# Fitting an antibody to the loops and strands of dihydrofolate reductase

A surface rich in amides, hydroxyls and charges is already well served by water. An antibody that covers it must replace the hydrogen bonds it displaces and find nonpolar patches to rest against. That is the problem at this site on a bacterial dihydrofolate reductase, approached here with an antibody Fv. All structures and binding changes below are computational predictions, not laboratory observations.

Target sequence: MRISTIAAVASNGVIGKDNGLVWSLPTDMRFFMETTAGHVVITGRKNYESIPEKYRPLKGRTNIVITRNRDYRAEGAIVVHDLRDALDKAHAMGETECFIIGGGQIYRHALVGNMVDTQYITHVDASPEGDAYYPENAWSNWSEEQLQSHDADEKHDHAYVIKRYERPSS

Starting Fv: VH: EVQLVQSGAEVKKPGESLKISCKGSGYTFTEYVIHWVRQAPGQRLEWMGSINTNTGNPAYNQKFKDRFVFSLDTSVSTAYLQISSLKAEDTAVYYCARYRYFYLEYWGQGTTVTVSS VL: DIQMTQSPSSVSASVGDRVTITCSASQGILSNLNWYQQKPGKAPKLLIYHASKLQSGVPSRFSGSGSGTDFTLTISSLQPEDFATYYCQYSLSKPYTFGGGTKLEIK

Predicted complex (target, then binder):
């Protein structure tokens, strides 16, 4: 099973603030939805709750929510209690590529633990204030392919470039 | 405070080898990439490549893929640049720098290398 | 590979002058550009990252602007310590190319 991350990351590493998004990028959101469609998505509880309630669980995908709260319930989603359980459940379901969609602690656990095969990174052309960050060394020296770029416009707060990073051959 | 301290100046003859050290302090060494930058006398800065301090994976500018080797000793928070089969054109100042997302935030003081017969 | 062209290659100015240095990329790079200052015999120092963001401890008389292909570094009121060589750098993908530098000299 391929383990992928997908994230929008500012030039200063920020991915969020106050349990929310720091920008509006509709075309990047479409990329996210199309790329993850039909796959298992894995998220921490706080990141899951940052999704507007009317869009939870993300349709067309199996949603796995990680929390230490054993009484936590998420209608239409699978609740697990650590990242390993999430990955094991995705594998047991016959998944070929699962997507870790945040938040910062879950990205860090997966990337520092060297579990990730592919990173889909939207490099957002912004440096906002934030309190959630993507790991510093995460894509360093990985092979890279530019998938898409978009200028800022009336609906997009910032320009961005989407890249796919693949784990280097050892 | 973050510091990168490089080894001292080197005077070498063509065909010899050298190894420049870059010791990081004041931060967690394995969390930040180290870049190597060369500056020949009177010339611009040249990006030579980088090393991922968590994995040990180097990446080289194509121009520097031969005779130049990046390595680490993470037990002493140190990156190394080894140059073999030295040529007169290797005469330059060699800098290490700490990378943060997309910029070289902290620089070593530089190591002056002179290669002459 | 992205080429970075700086202009002018040198500029003479007096203390108190407003100075503008330019950097052009061979193709669009959004705001993925840094500015460094280097004094003779010293390591480069980061001034500006992400085209316009001032690094901590850098005086506010320094500013950066631009996006796409054309970028400027501006010193609003030149001080004696600002006489140095200035380099731009492309920052998003390898190779991380530097410009040729602009030497700022006392008039």
């Amino acid at each position: 099973m391929r383990i992928s991350t997908i994230a929008a990351v500012a030039s200063n590493g920020v991915i969020g603030k106050d349990n929310g998004l720091v920008w509006s990028l509709p075309t990047d959101m479409r990329f996210f939805m199309e790329t993850t469609a039909g796959h298992v998505v894995i998220t921490g509880r706080k990141n899951y709750e940052s999704i507007p309630e009317k869009y939870r669980p993300l349709k067309g995908r199996t949603n796995i929510v990680i929390t230490r709260n054993r009484d936590y319930r998420a209608e239409g989603a699978i609740v697990v209690h650590d990242l390993r359980d999430a990955l094991d459940k995705a594998h047991a379901m016959g998944e070929t590529e699962c997507f870790i969609i945040g938040g910062g602690q879950i990205y860090r656990h997966a990337l520092v633990g060297n579990m990730v095969d592919t990173q889909y990174i939207t490099h957002v052309d912004a440096s906002p204030e934030g309190d959630a960050y993507y790991p510093e060394n995460a894509w360093s020296n990985w092979s890279e392919e530019q998938l898409q770029s978009h200028d800022a416009d009336e609906k997009h707060d910032h320009a961005y470039v989407i890249k796919r990073y693949e784990r280097p051959s050892s | 405070e973050v510091q990168l301290v490089q080894s001292g100046a080197e005077v070498k003859k063509p065909g010899e080898s050298l190894k420049i050290s870059c010791k990081g302090s004041g931060y967690t060494f394995t969390e930040y990439v180290i870049h190597w930058v060369r500056q020949a006398p009177g010339q611009r800065l040249e990006w030579m490549g980088s090393i991922n301090t968590n994995t040990g994976n180097p990446a080289y500018n194509q121009k520097f893929k031969d005779r130049f080797v990046f390595s680490l000793d993470t037990s002493v928070s140190t990156a190394y640049l080894q140059i073999s089969s030295l040529k007169a054109e290797d005469t330059a100042v060699y800098y290490c720098a700490r990378y943060r997302y997309f910029y070289l935030e902290y620089w070593g003081q530089g190591t002056t290398v002179t290669v002459s017969s | 590979d992205i080429q970075m062209t700086q202009s002018p290659s040198s500029v003479s100015a007096s203390v108190g002058d407003r100075v503008t240095i330019t950097c052009s990329a061979s193709q669009g790079i959004l705001s993925n550009l840094n500015w460094y200052q280097q004094k003779p015999g010293k390591a480069p120092k980061l001034l500006i990252y992400h085209a316009s963001k001032l690094q901590s401890g850098v005086p506010s008389r320094f500013s950066g602007s631009g996006s796409g292909t054309d970028f400027t570094l501006t010193i609003s009121s030149l001080q004696p310590e600002d006489f140095a060589t200035y380099y731009c750098q492309y920052s998003l993908s390898k190779p991380y190319t530097f410009g040729g530098g602009t030497k700022l000299e006392i008039k």

Numbering runs sequentially along each chain. Binder residues are marked heavy or light, and CDRs are their binding loops. Each candidate is compared with the baseline, the best design up to that point.

## The heavy-chain loops and light CDR3

What does heavy Tyr32→Arg + heavy Tyr101→Val do in CDR1 and CDR3?

Result: The candidate ranks lower, and the baseline stays. Both tyrosines lie against target Glu136, and heavy Tyr101 also covers target Asn12 and Gly13 and hydrogen-bonds to Glu136 and the Tyr134 backbone. Valine lacks that reach and hydroxyl, a plausible cost, but no reliable pose emerges and neither swap is isolated.

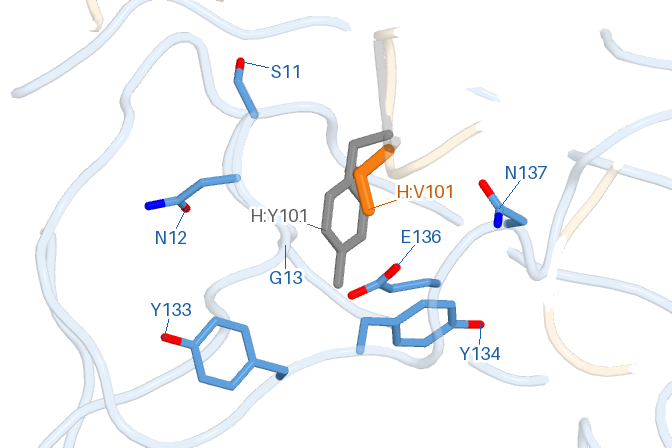
Heavy Tyr101→Val near target Asn12, Gly13, Tyr134 and Glu136, with the old side chain gray, the new one orange and target residues blue. In every panel, a dashed line is a polar contact in that particular model; the text goes by what most predictions agree on, which may be fewer bonds.

How does heavy Asn57→Glu + heavy Arg100→Pro fare in CDR2 and CDR3?

Result: It is a predicted loss. In the baseline, heavy Asn57 makes a backbone hydrogen bond with target Asn141, and heavy Arg100 forms a salt bridge with target Glu136. Proline cannot pair with an acid and restricts the loop, though the candidate's placement is too uncertain to confirm a cause.

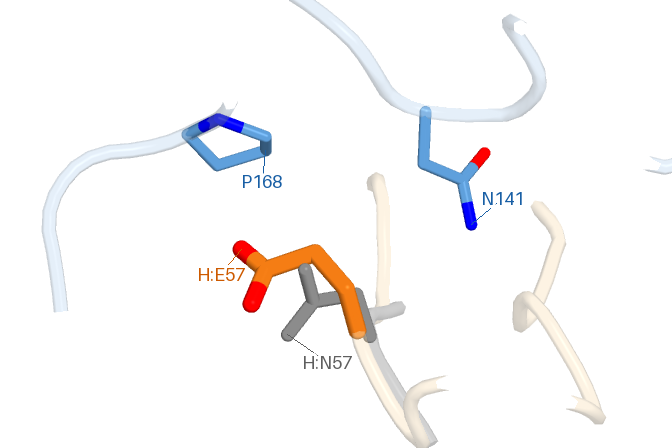
Heavy Asn57→Glu beside target Asn141 and Pro168.

What follows from heavy Asn52→Tyr + light Ser93→Lys?

Result: The pair comes out behind in the prediction. Heavy Asn52 hydrogen-bonds to the backbone of target Asn137, while light Ser93 only grazes target Glu144 and Lys163. A bulky ring may be unable to replace the short amide, but there is no dependable pose to check.

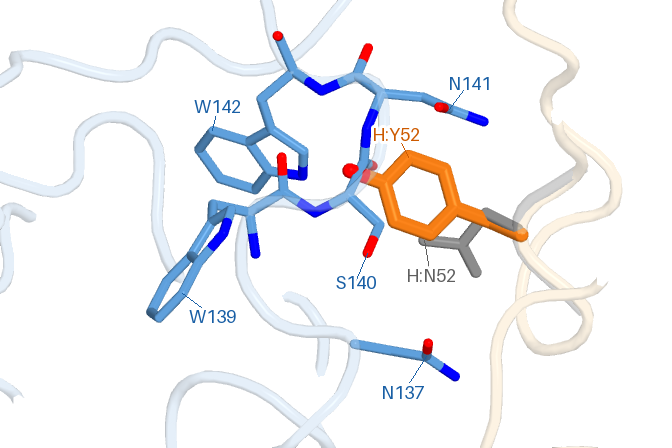
Heavy Asn52→Tyr laid onto the earlier design's pose, near target Asn137, Ser140 and Asn141.

How does light Lys94→Gly, in CDR3, compare?

Result: It ranks lower. The lysine merely brushes target Asn141 and Trp142, so its contacts do not explain the loss. Glycine may loosen the loop, although the model cannot place this candidate with confidence.

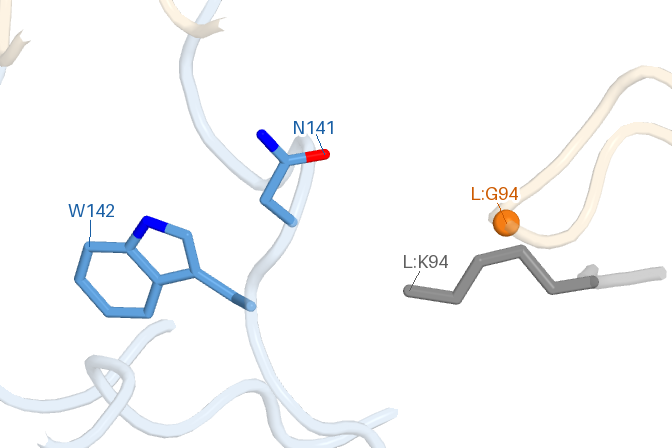
Light Lys94→Gly near target Asn141 and Trp142.

What comes of heavy Val33→Thr in CDR1?

Result: The predicted gain is large, and this becomes the baseline. Valine rests against target Asn137 and Ser140, with a backbone hydrogen bond to Asn137. Threonine gives up the Asn137 contacts but stays against Ser140 and hydrogen-bonds to it. Replacing a methyl with a hydroxyl probably suits this polar neighbor while preserving the branched shape.

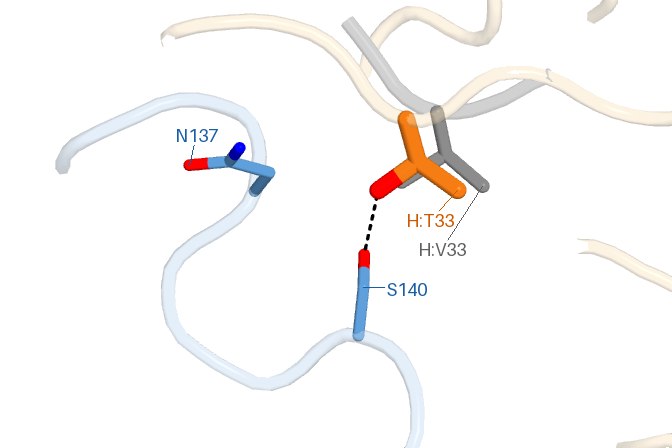
Heavy Val33→Thr beside target Asn137 and Ser140.

## The two CDR3 loops and their neighbors

What is the effect of light Leu92→Phe?

Result: It ranks higher and is carried forward. In the current baseline, leucine lies against target His123; phenylalanine extends that contact to target Val161 and Lys163. The broad ring likely covers this strand surface better, including the lysine's hydrocarbon stem. The gain comes even though heavy Glu31 now sits near the like-charged target Glu136.

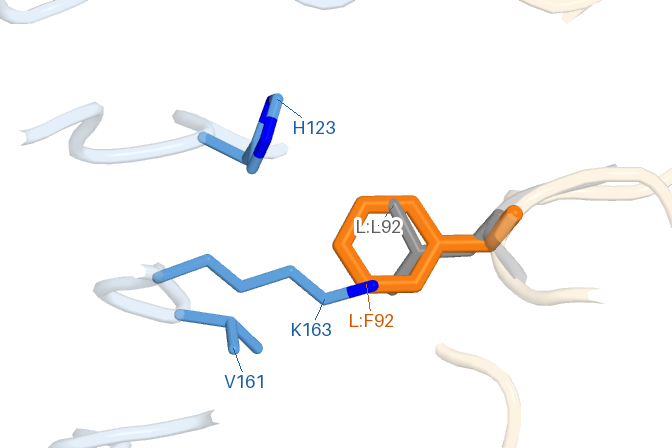
Light Leu92→Phe with target His123, Val161 and Lys163.

Where does heavy Tyr101→Trp leave the design?

Result: It falls far behind in the prediction. Tyrosine nestles against target Asn12, Gly13, Glu136 and Trp139 and bonds to the Tyr134 backbone. Tryptophan trades that bond for others to the Asn12 backbone and Glu136, and adds packing against Tyr134 and Pro135. Heavy Phe102 loses target Ser11, while heavy Thr33 and Thr53 gain bonds to target Asn137. The added contacts do not explain the outcome; the larger ring may disturb a fit that suits tyrosine.

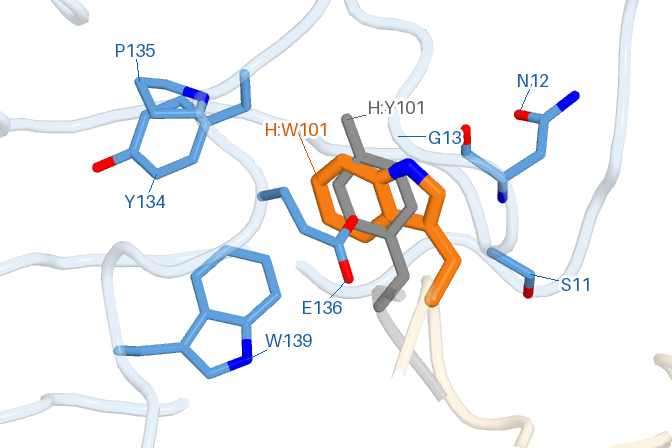
Heavy Tyr101→Trp among target Asn12, Gly13, Tyr134, Pro135, Glu136 and Trp139.

What happens with light Asn32→Met + light Lys94→His, in CDR1 and CDR3?

Result: A predicted gain makes this the new baseline. Histidine settles against target Asn141, which lysine only skimmed. Light Asn32 grazed target Ser11 and Asp125, and methionine grazes just Ser11. Heavy Tyr99 gains a hydrogen bond to target Trp139, light Phe92 gains a backbone bond with target Lys163, and light Leu30 shifts from target Asp125 to Val161. Heavy Glu31 loses its salt bridge to target Arg108, and heavy Phe102 leaves target Ser11. The histidine's packing may help, but the credit belongs to the pair.

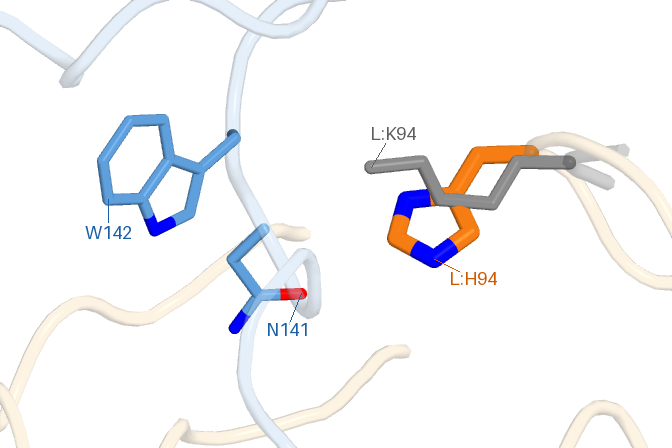
Light Lys94→His near target Asn141 and Trp142.

## The rim around target Glu136 and Ser127

How does heavy Tyr32→Asn + light Ser93→Gln rank?

Result: It is about level, so the baseline holds. Asparagine replaces ring packing against target Glu136 with a hydrogen bond, and heavy Arg100 regains its salt bridge to that acid. Glutamine, like serine, scarcely reaches target Glu144 and Lys163. The new polar contacts may simply offset the lost packing.

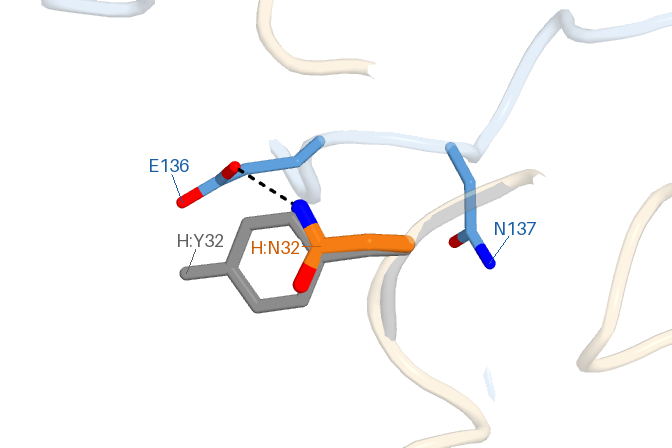
Heavy Tyr32→Asn beside target Glu136 and Asn137.

What about heavy Tyr32→Phe alone?

Result: The prediction is essentially unchanged, and tyrosine stays. Either ring rests against target Glu136, suggesting that the hydroxyl contributes little here.

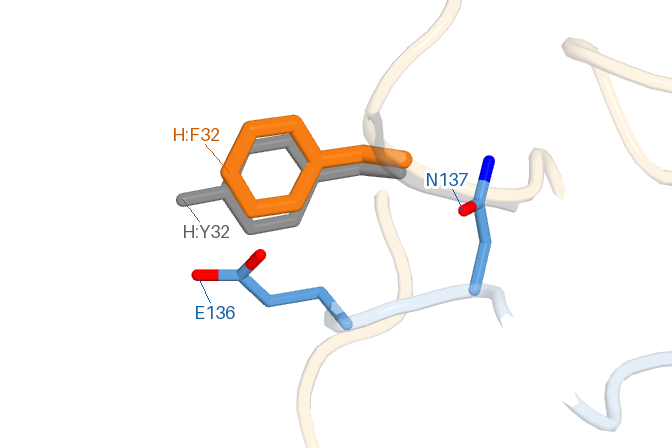
Heavy Tyr32→Phe beside target Glu136 and Asn137.

What does light Lys53→Asn do in CDR2?

Result: It ranks about the same and is not adopted. Lysine hardly meets target Ser127, whereas asparagine hydrogen-bonds to it; light His50 also gains a bond to target Ser11. Such bonds may be worth little more than the bonds to water they replace.

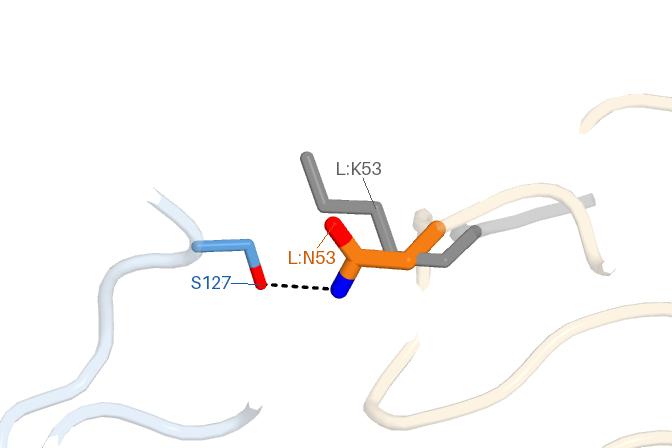
Light Lys53→Asn next to target Ser127.

## Heavy CDR2 and the CDR3 loops

How does heavy Asn52→Tyr + heavy Arg100→Lys turn out?

Result: The predicted loss is large. Heavy Asn52 bonds to the backbone of target Asn137 and Ser140, whereas tyrosine only leans on Asn137. Heavy Arg100 has just a faint contact with target Glu136, and lysine keeps no stable one. Heavy Ser50 also loses its backbone bond with target Asn141, heavy Asn57 its contact with target Pro168, and heavy Tyr99 its bond to target Trp139. Both candidates carrying heavy Tyr52 rank lower, which implicates the ring without isolating it.

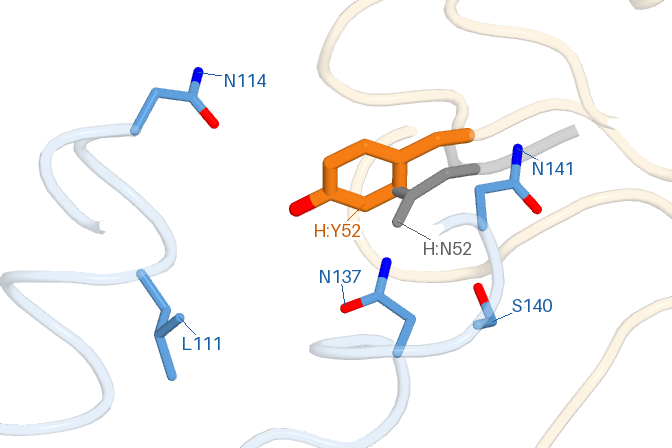
Heavy Asn52→Tyr near target Asn137, Ser140 and Asn141.

What is the outcome of heavy Phe102→Tyr + light Phe92→Leu?

Result: The candidate comes out behind in the prediction. Tyrosine keeps the packing against target His123 and Trp139, adds Ser11 and hydrogen-bonds to His123. Leucine, however, gives up target His123 and Val161 and only brushes Lys163, and heavy Tyr99 loses its bond to target Trp139. Heavy Glu31 regains its salt bridge to target Arg108, yet the design still suffers. Losing the light-chain ring is the likelier cause, given its earlier benefit alone.

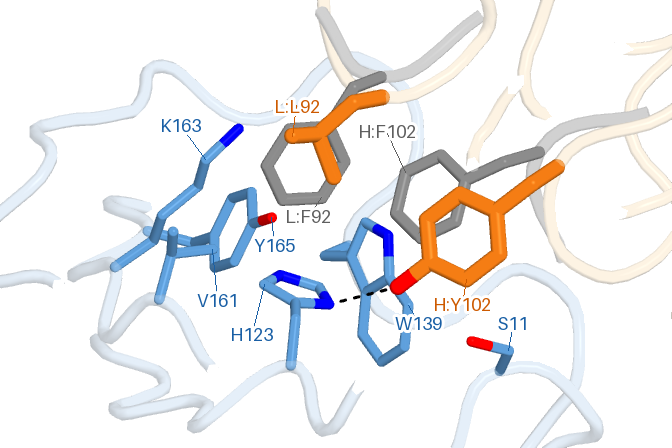
Heavy Phe102→Tyr + light Phe92→Leu with target Ser11, His123, Trp139, Val161 and Lys163.

How does heavy Ala59→Gly fare?

Result: There is no clear predicted change, and alanine remains. Its methyl rests on target Asn141, which glycine hardly reaches, so this small contact appears dispensable.

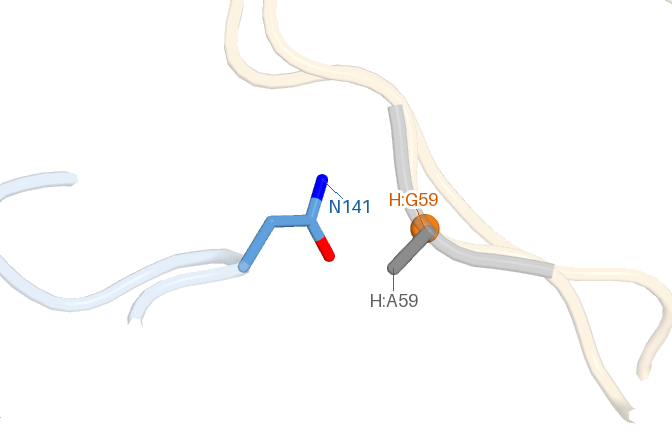
Heavy Ala59→Gly beside target Asn141.

What does heavy Ser50→Asp + heavy Asn54→Glu bring?

Result: It ranks far lower. Heavy Ser50 hydrogen-bonds with target Asn141, and heavy Asn54 with target Asn114 and the Leu111 backbone. Both acids lose these bonds and make only glancing contact. Heavy Asn52 also loses its bond to target Ser140, and new bonds from heavy Thr33 and Thr53 to target Asn137 do not compensate. Carboxylates cannot donate hydrogen bonds and are costly to strip of water, which may explain the joint loss.

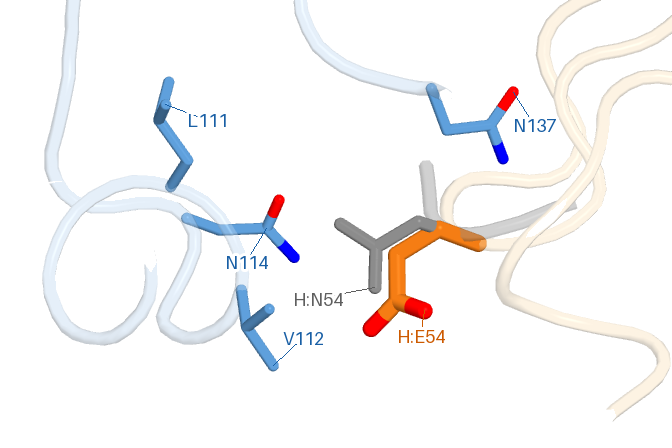
Heavy Asn54→Glu near target Leu111, Val112, Asn114 and Asn137.

## The light chain around target Asp125 and Val161

How does light Leu30→Tyr + light Phe92→Val compare?

Result: It is a predicted loss. Tyrosine extends leucine's contact with target Val161 to Asp125 and Ala159, but valine surrenders the ring's packing and only skims target Lys163. Light Ser93 gains a bond to target Glu144, while light His94 loses target Asn141 and heavy Tyr99 loses its bond to target Trp139. Shrinking light Phe92 again seems costly, though the tyrosine's own effect is unknown.

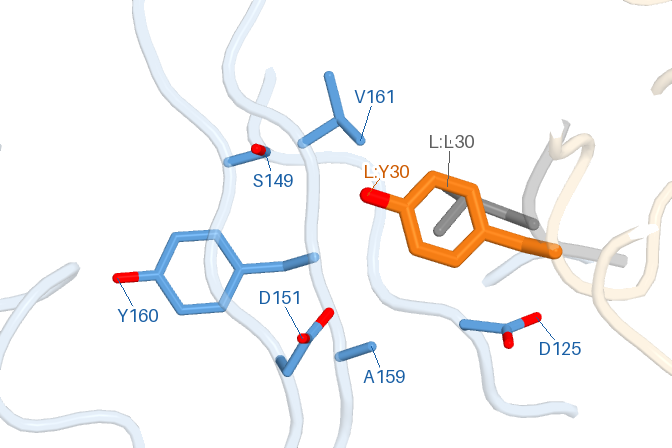
Light Leu30→Tyr near target Asp125, Ala159 and Val161.

What happens with light Ser31→Glu in CDR1?

Result: It comes out far behind in the prediction. Serine hydrogen-bonds to target Asp125, and glutamate would set a negative charge beside that acid. Repulsion is a reasonable inference, although no trustworthy pose is available.

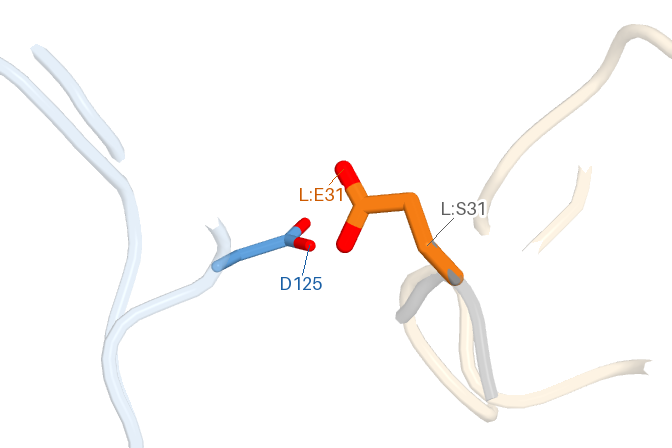
Light Ser31→Glu laid onto the earlier design's pose, beside target Asp125.

## The whole interface

The best design carries heavy Val33→Thr + light Asn32→Met + light Leu92→Phe + light Lys94→His. It ranks far higher than the start, with a confidently predicted interface.

Its sequences: VH: EVQLVQSGAEVKKPGESLKISCKGSGYTFTEYTIHWVRQAPGQRLEWMGSINTNTGNPAYNQKFKDRFVFSLDTSVSTAYLQISSLKAEDTAVYYCARYRYFYLEYWGQGTTVTVSS VL: DIQMTQSPSSVSASVGDRVTITCSASQGILSMLNWYQQKPGKAPKLLIYHASKLQSGVPSRFSGSGSGTDFTLTISSLQPEDFATYYCQYSFSHPYTFGGGTKLEIK

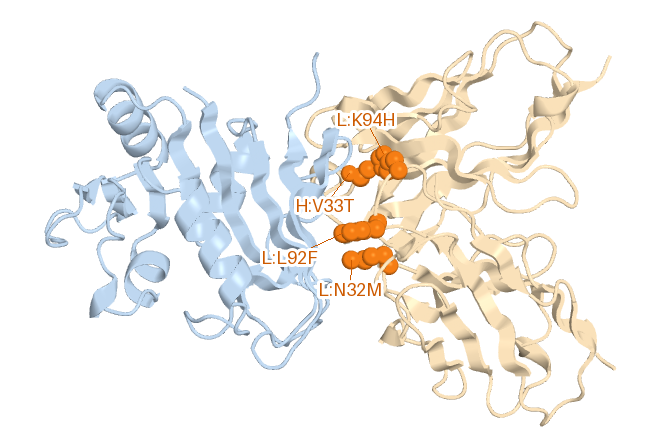
The whole final complex, with the target pale blue, the binder pale orange and side chains that differ from the start as orange spheres.

Along target Asn137 to Asn141 and nearby Asn114, the predictions favor small, neutral hydrogen-bonding side chains. Heavy Thr33 has the clearest support, with heavy Ser50, Asn52 and Asn54 backed by paired swaps.

They also favor aromatic rings of the appropriate size: light Phe92 across target His123, Val161 and Lys163, and heavy Tyr101 against target Asn12, Gly13 and Glu136. Heavy Phe102 covers target His123 and Trp139 in the model, and light His94 meets target Asn141, though the histidine is supported only together with light Met32. Facing target Asp125, the preference is for a small hydrogen-bond donor, light Ser31.

Heavy positions 32 and 59 and light positions 53 and 93 tolerate some swaps without predicted benefit. The predictions argue against glutamate at light 31, the pair of acids at heavy 50 and 54, tryptophan at heavy 101, glycine at light 94, a smaller side chain at light 92 and probably a ring at heavy 52. Extra contacts alone do not ensure a predicted gain.